Engineer: The target is a tetratricopeptide repeat protein from Gammaproteobacteria, and the site is a mostly helical surface. The binder is an antibody Fv.

Target: MNKPLRQWLLAQASYYMEYLQPRKSIALLEAVKRFEPKNPDVYRMLSYAYLQIDRPEDSIKAADTFLQYAKPGMDTRAIKWIKGRALLKKRKKAAVK

Starting design: VH: QVQLVQSGAEVKKPGASVKVSCKASGYTFFEYNIHWVRQAPGQGLEWMGYINPLLNVTNYHQNFKDRVTMTRDTSISTAYMELSRLRSDDTAVYYCARALTPSRGGHAFDPWGQGTTVTVSS VL: DIVMSQSPSSLSASVGDRVTITCKSSQSLVKNPNGKKALAWYQQKPGKSPKLLIYWVSNRASGVPDRFSGSGSGTDFTLTISSLQPEDFATYYCQQYGGTVTFGQGTKLEIK

Computed backbone of the complex, before any changes:
């Protein structure tokens, strides 16, 4: 997938999340993932989108996949923050049970 | 207190580029989009686009799409706007502004940076 | 782009007056779940950055005096200052933010 097309698709996914349609964003990103399964940018977006729809386990899985494919020197602050939020949400759900 | 502090005034020649910085403090930088708005002398406000600093994703207004690049550095909570191939009608005050709410709902802006004057003259 | 048309372009008023500024959108604006449209108002004083007054048509931003209020229906929106104070001398802008962002052209309020 070429860089202009990838950037356009990621922008559309961000638009869906900004306008309260995280499920449409996930559908788009899962499709992009099939063509670029090692692209960490895809997994950062998926991790946040799953957090938005209260699926913390799927958020954590995507965050870990980001970290698996992140190159040395790549900024990991954002994804670690997302993962921390997802872990907290998972713990709160377990405590309610 | 939530603050956005911008880099200082710039004087450029036509055809050059300018990069304006916007340093955020007093809140979690990842959570809020940063928008860029410019105002030519004696004119109204013109929206240029935004960056989502959590996802590192941008949306540009069509009028700037070919000339603007918005970036961020999460280690210093700073957003950047770079405008290339400058012309005299790019002379303006450039503002960064934070979206009022996190990744949901509206894009009303609070707070605004203090503005950066960019003058493009031959 | 959604065009936001403000009127008047300028006005003069006295301290204590009730002032109304209007803003009209070229099409219907995006709503939140409460049915409020994505419409904000800003105040800008000379040499200063804009200050948020109102968002979601009628919600007053933190620290904004009670004399500022917003209303609207359809594509017509108003900002009202119920009793004008000397510090209200400024230019006022409306903004739609339902997707892209567009601003009205501004209304300059001068004190007589």
């Amino acid at each position: 997938m070429n860089k202009p097309l990838r950037q356009w698709l990621l922008a559309q996914a961000s638009y869906y999340m900004e306008y309260l349609q995280p499920r449409k964003s996930i559908a788009l990103l899962e499709a992009v993932k099939r063509f670029e399964p090692k692209n960490p940018d895809v997994y950062r977006m998926l991790s946040y989108a799953y957090l938005q729809i209260d699926r913390p386990e799927d958020s954590i899985k995507a965050a870990d996949t980001f970290l698996q494919y992140a190159k040395p020197g790549m900024d990991t602050r954002a994804i670690k923050w997302i993962k921390g939020r997802a872990l907290l949400k998972k713990r709160k759900k377990a405590a309610v049970k | 207190q939530v603050q956005l502090v911008q880099s200082g005034a710039e004087v450029k020649k036509p055809g050059a580029s300018v990069k304006v910085s916007c340093k955020a403090s007093g809140y979690t930088f990842f959570e809020y989009n940063i928008h860029w708005v410019r105002q030519a002398p004696g004119q109204g406000l013109e929206w240029m686009g935004y960056i989502n600093p959590l996802l590192n994703v941008t949306n540009y207004h069509q009028n700037f799409k070919d000339r603007v690049t918005m970036t961020r550095d999460t280690s210093i909570s700073t957003a950047y706007m770079e405008l290339s191939r400058l012309r005299s009608d790019d002379t303006a005050v450039y503002y960064c502004a934070r979206a009022l709410t996190p990744s949901r709902g509206g894009h009303a802006f609070d707070p605004w940076g203090q503005g950066t004057t960019v003058t493009v003259s031959s | 782009d959604i065009v936001m048309s403000q009127s008047p372009s300028s006005l003069s008023a006295s301290v204590g007056d009730r002032v109304t500024i209007t803003c009209k959108s070229s099409q219907s604006l995006v709503k939140n779940p409460n049915g409020k449209k994505a419409l904000a108002w800003y105040q800008q004083k000379p040499g200063k950055s804009p200050k948020l007054l109102i968002y979601w048509v009628s919600n007053r931003a933190s620290g904004v005096p009670d004399r500022f209020s917003g209303s609207g229906s359809g594509t017509d929106f108003t900002l009202t200052i119920s009793s004008l104070q000397p510090e209200d001398f400024a230019t006022y802008y409306c903004q739609q933010y339902g997707g892209t962002v567009t601003f009205g052209q501004g209304t300059k309020l001068e004190i007589k």

Analyst: All structures and outcomes here come from computation rather than experiment. Numbering is sequential along each chain. Binder residues are marked heavy or light, and the rest are the target's.

Engineer: The starting design is the current lead. How does heavy L55M affect the thermodynamic favourability of binding?

Analyst: It is predicted to go down. The leucine, in CDR-H2, rests against target R44, M45 and Y48. Methionine keeps M45 and a backbone hydrogen bond to R44, and reaches M17, but stops packing against R44 and Y48. That may be a poor exchange.

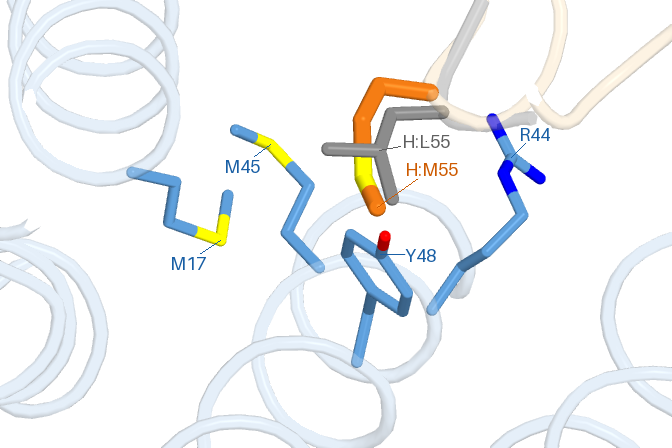
Heavy L55M, with the old side chain gray, the new one orange, and target M17, R44, M45 and Y48 blue. These views use one predicted model apiece and draw its polar contacts as dashes; a bond that most other predictions lack is treated as absent in the text.

Engineer: Should heavy L55E with heavy H107L bind worse than the current lead?

Analyst: Yes, far worse in the prediction. Glutamate hydrogen-bonds to target S14 but gives up packing against R44 and Y48. The new CDR-H3 leucine meets Y19, where histidine has no steady partner. Placing a charge beside M45 may be costly, though the trial doesn't separate the mutations.

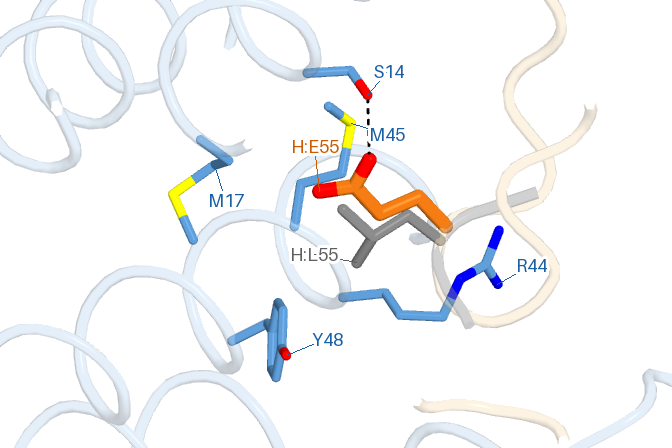
Heavy L55E with target S14, M17, R44, M45 and Y48.

Engineer: Does heavy N52G make this a better binder?

Analyst: No, a much worse one is predicted. This CDR-H2 asparagine hydrogen-bonds to target E18, and glycine has no side chain to do so. The variant cannot be placed reliably on the target, so that explanation is an inference.

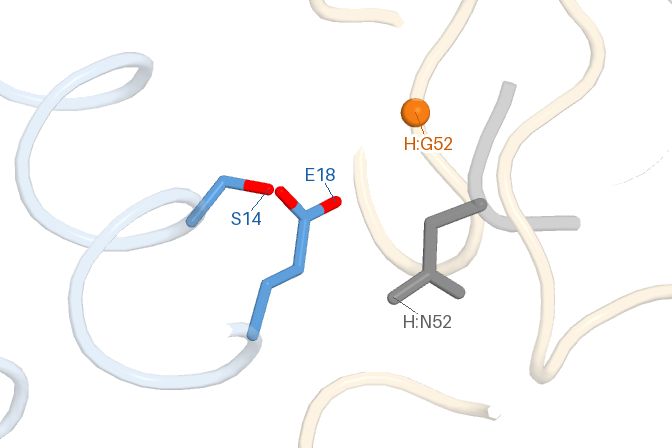
Heavy N52G with target S14 and E18.

Engineer: Is binding better after heavy T58I, or not?

Analyst: Not better; it is computed to be about unchanged. Neither residue at this CDR-H2 position holds a contact with the target. Heavy S75 newly touches target R77, without evident benefit.

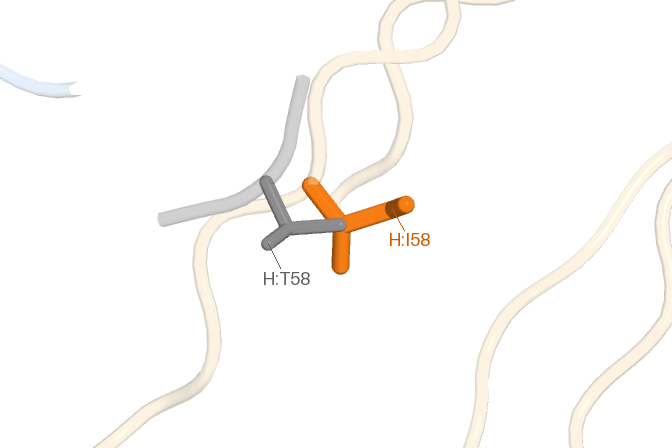
Heavy T58I, with no target residue close enough to draw.

Engineer: Do heavy L54I and heavy N59S leave binding intact?

Analyst: Yes, predicted binding is essentially untouched, and the current lead stays. The CDR-H2 leucine nestles among target Y48, A78, W81 and I82. Isoleucine loses A78 but keeps the rest, plausibly because it is similarly sized and nonpolar. Neither asparagine nor serine at heavy 59 engages the target steadily.

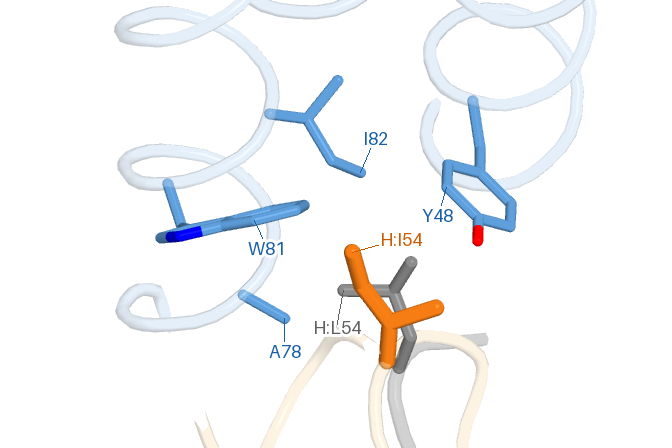
Heavy L54I with target Y48, A78, W81 and I82.

Engineer: What happens to the favourability of binding with heavy Y50N and heavy L55V?

Analyst: It is predicted to fall sharply. Valine retains the leucine's contacts. The CDR-H2 tyrosine lies against target E18, whereas asparagine only grazes it, and heavy N52 loses its hydrogen bond to E18. That suggests trouble around the glutamate, but either mutation could contribute.

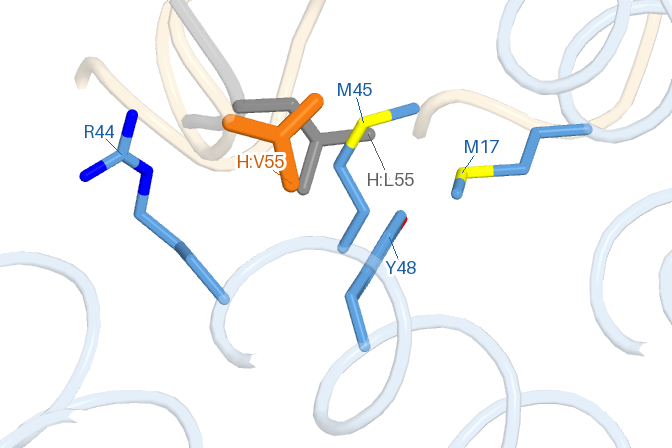
Heavy L55V with target M17, R44, M45 and Y48.

Engineer: In deciding what to keep, should we expect heavy L54Q to bind worse than the current lead?

Analyst: Yes, it is expected to be far worse. Glutamine brings a polar amide to the hydrophobic patch of target Y48, A78, W81 and I82. Burying it is probably unfavourable, though there is no trustworthy bound structure to inspect.

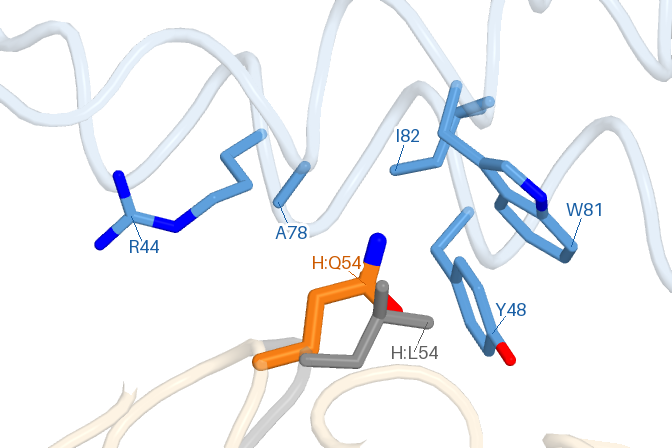
Heavy L54Q with target R44, Y48, A78, W81 and I82.

Engineer: Do heavy F30Y and heavy R104K make a better binder?

Analyst: No, a worse one, as modelled. In CDR-H1, tyrosine covers target R77, A78 and W81 just as phenylalanine does. In CDR-H3, arginine leans on L20, while lysine only brushes L20 and E18. The cost could come from that looser fit or from the added hydroxyl.

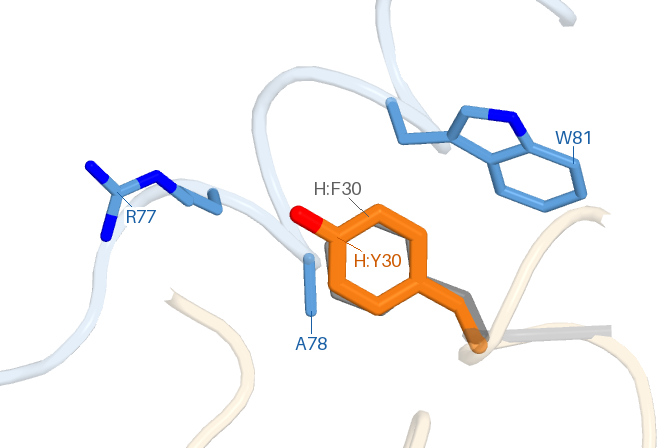
Heavy F30Y with target R77, A78 and W81.

Engineer: Is binding better after light K31F, or not?

Analyst: Better, by prediction, and this becomes the current lead. The CDR-L1 lysine has no lasting contact, but phenylalanine settles against target Y19 and L20, and light P33 also meets L20. An aromatic ring probably suits those side chains better than a flexible, charged one.

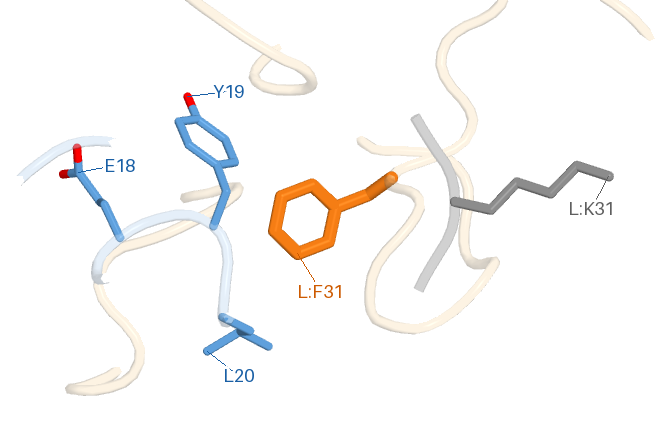
Light K31F with target E18, Y19 and L20.

Engineer: Does adding heavy Y32H leave binding intact?

Analyst: Yes, and predicted binding improves, so the mutation is carried forward. Neither residue at this CDR-H1 position steadily touches the target, and heavy Y50 stops packing against target E18. The contacts don't explain the gain.

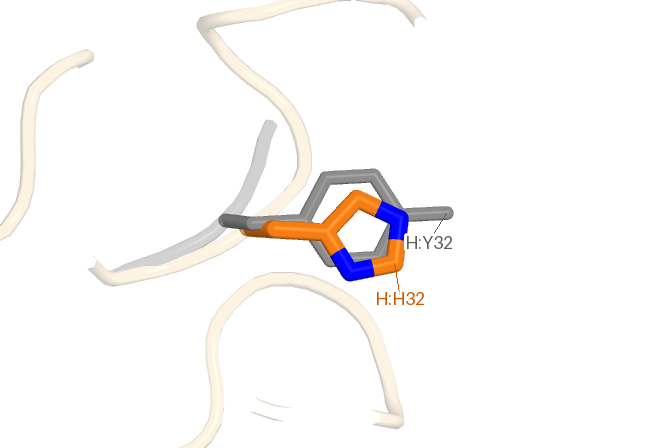
Heavy Y32H, with no target residue near enough to show.

Engineer: How do heavy N33L and heavy T58A affect the favourability of binding?

Analyst: It is computed to go up, and both join the current lead. In CDR-H1, leucine replaces asparagine's hydrogen bond to target E18 with packing. Heavy Y50 and heavy N52 now press against E18 too, and heavy L55 reaches M17. Alanine skims A11, where threonine has no steady contact. A snugger fit around E18 may help, but neither mutation can take the credit alone.

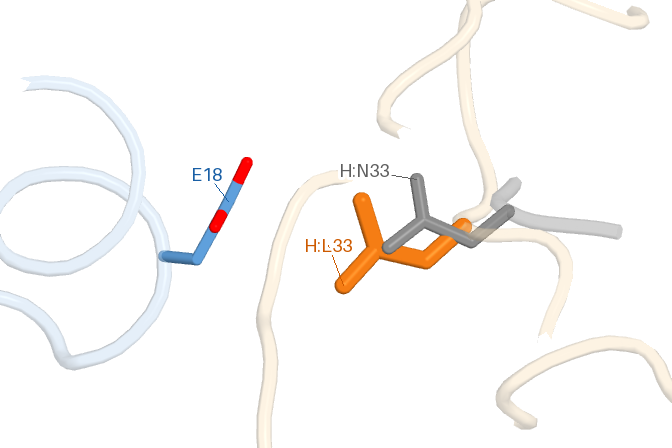
Heavy N33L with target E18.

Engineer: Should heavy L54G with heavy G105D bind worse than the current lead?

Analyst: Yes, the prediction is far worse. Glycine forfeits the leucine's packing against target Y48, A78, W81 and I82, leaving faint contact with R44 and A78. The CDR-H3 aspartate just reaches L20 from a previously unengaged position. Vacating the hydrophobic patch is a likely cause, though the added charge may also matter.

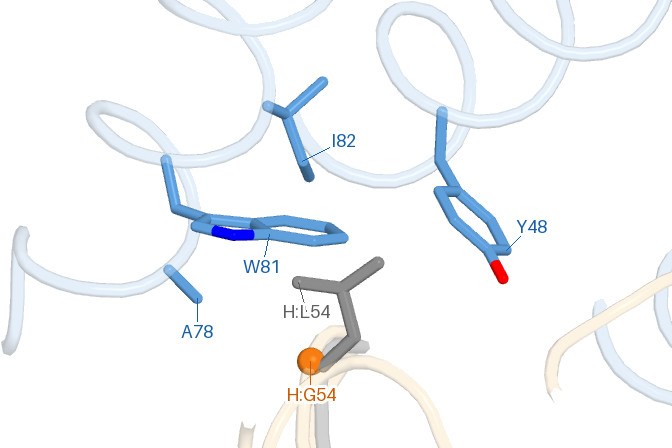
Heavy L54G with target Y48, A78, W81 and I82.

Engineer: Does heavy N52D make this a better binder?

Analyst: No, it is modelled as much worse. Asparagine both hydrogen-bonds to target E18 and packs against it, while aspartate merely grazes S14. Replacing a hydrogen-bond donor with a negative charge probably repels the glutamate. New contacts from heavy R104 to target E18 and Y48 don't compensate.

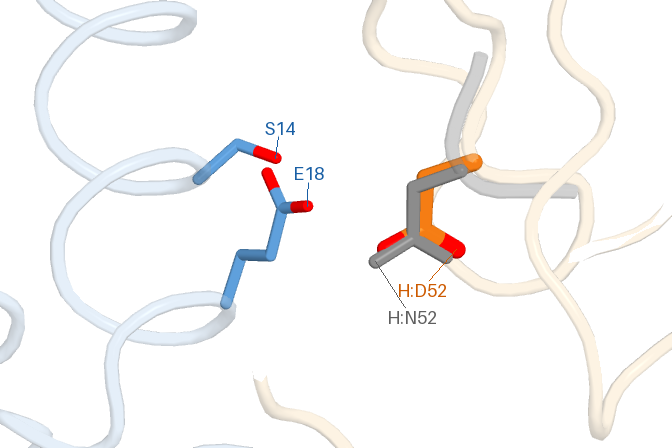
Heavy N52D with target S14 and E18.

Engineer: Is binding any better after light G99Y?

Analyst: No, it is expected to stay about the same, so the current lead stands. The CDR-L3 glycine makes backbone hydrogen bonds to target Y15 and Y19. Tyrosine trades them for packing against Y15, and the effects may cancel.

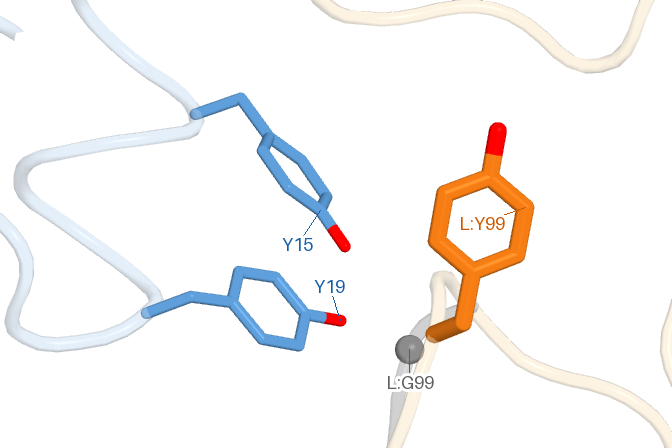
Light G99Y with target Y15 and Y19.

Engineer: Does heavy L55W leave binding intact?

Analyst: Yes, essentially unchanged in the prediction, and leucine stays. Tryptophan keeps the contacts with target S14, M17, R44, M45 and Y48, and adds a hydrogen bond to S14. However, heavy L54 loses A78 and heavy V57 loses M45, so the bulky ring may gain at its neighbours' expense.

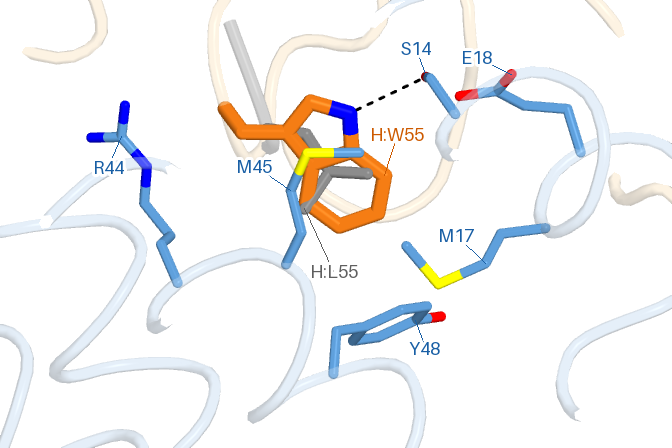
Heavy L55W with target S14, M17, E18, R44, M45 and Y48.

Engineer: How does heavy N59F affect the favourability of binding?

Analyst: It is predicted to drop. In the current lead, this asparagine touches target A11 and hydrogen-bonds to its backbone. Phenylalanine lies against A11 and Y15 but cannot make that bond, and heavy N52 stops packing against E18. Those losses seem to outweigh the ring's added contact.

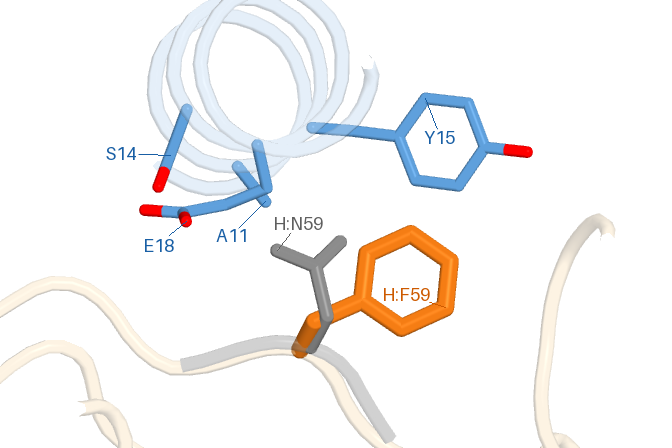
Heavy N59F with target A11, S14, Y15 and E18.

Engineer: Which design ranks best overall?

Analyst: The one carrying light K31F, heavy Y32H, heavy N33L and heavy T58A. It is predicted to bind far better than the start, with a confidently modelled interface.

Its sequence: VH: QVQLVQSGAEVKKPGASVKVSCKASGYTFFEHLIHWVRQAPGQGLEWMGYINPLLNVANYHQNFKDRVTMTRDTSISTAYMELSRLRSDDTAVYYCARALTPSRGGHAFDPWGQGTTVTVSS VL: DIVMSQSPSSLSASVGDRVTITCKSSQSLVFNPNGKKALAWYQQKPGKSPKLLIYWVSNRASGVPDRFSGSGSGTDFTLTISSLQPEDFATYYCQQYGGTVTFGQGTKLEIK

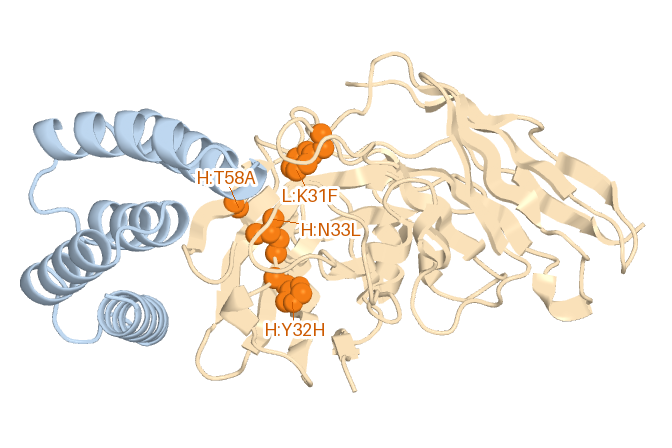
The final complex, with the target pale blue, the binder pale orange and the side chains that differ from the start as orange spheres.

Engineer: What does this target want from a binder?

Analyst: The predictions favour a branched, nonpolar side chain at heavy 54 against target Y48, W81 and I82. At heavy 55 they favour a hydrophobic residue spanning R44, M45 and Y48, with leucine and tryptophan ranking alike. Around target E18, they favour the amide of heavy N52, flanked by heavy Y50 and heavy L33.

They also favour phenylalanine over lysine at light 31, against target Y19 and L20, and asparagine over phenylalanine at heavy 59, beside A11. Histidine at heavy 32 helps for unclear reasons. Heavy F30 covers R77, A78 and W81, though no trial isolates its contribution.

They argue against glycine or a negative charge at heavy 52, glutamine at heavy 54 and methionine at heavy 55. Glycine at heavy 54, glutamate at heavy 55 and losing the ring at heavy 50 also look risky, though that evidence comes only from paired mutations.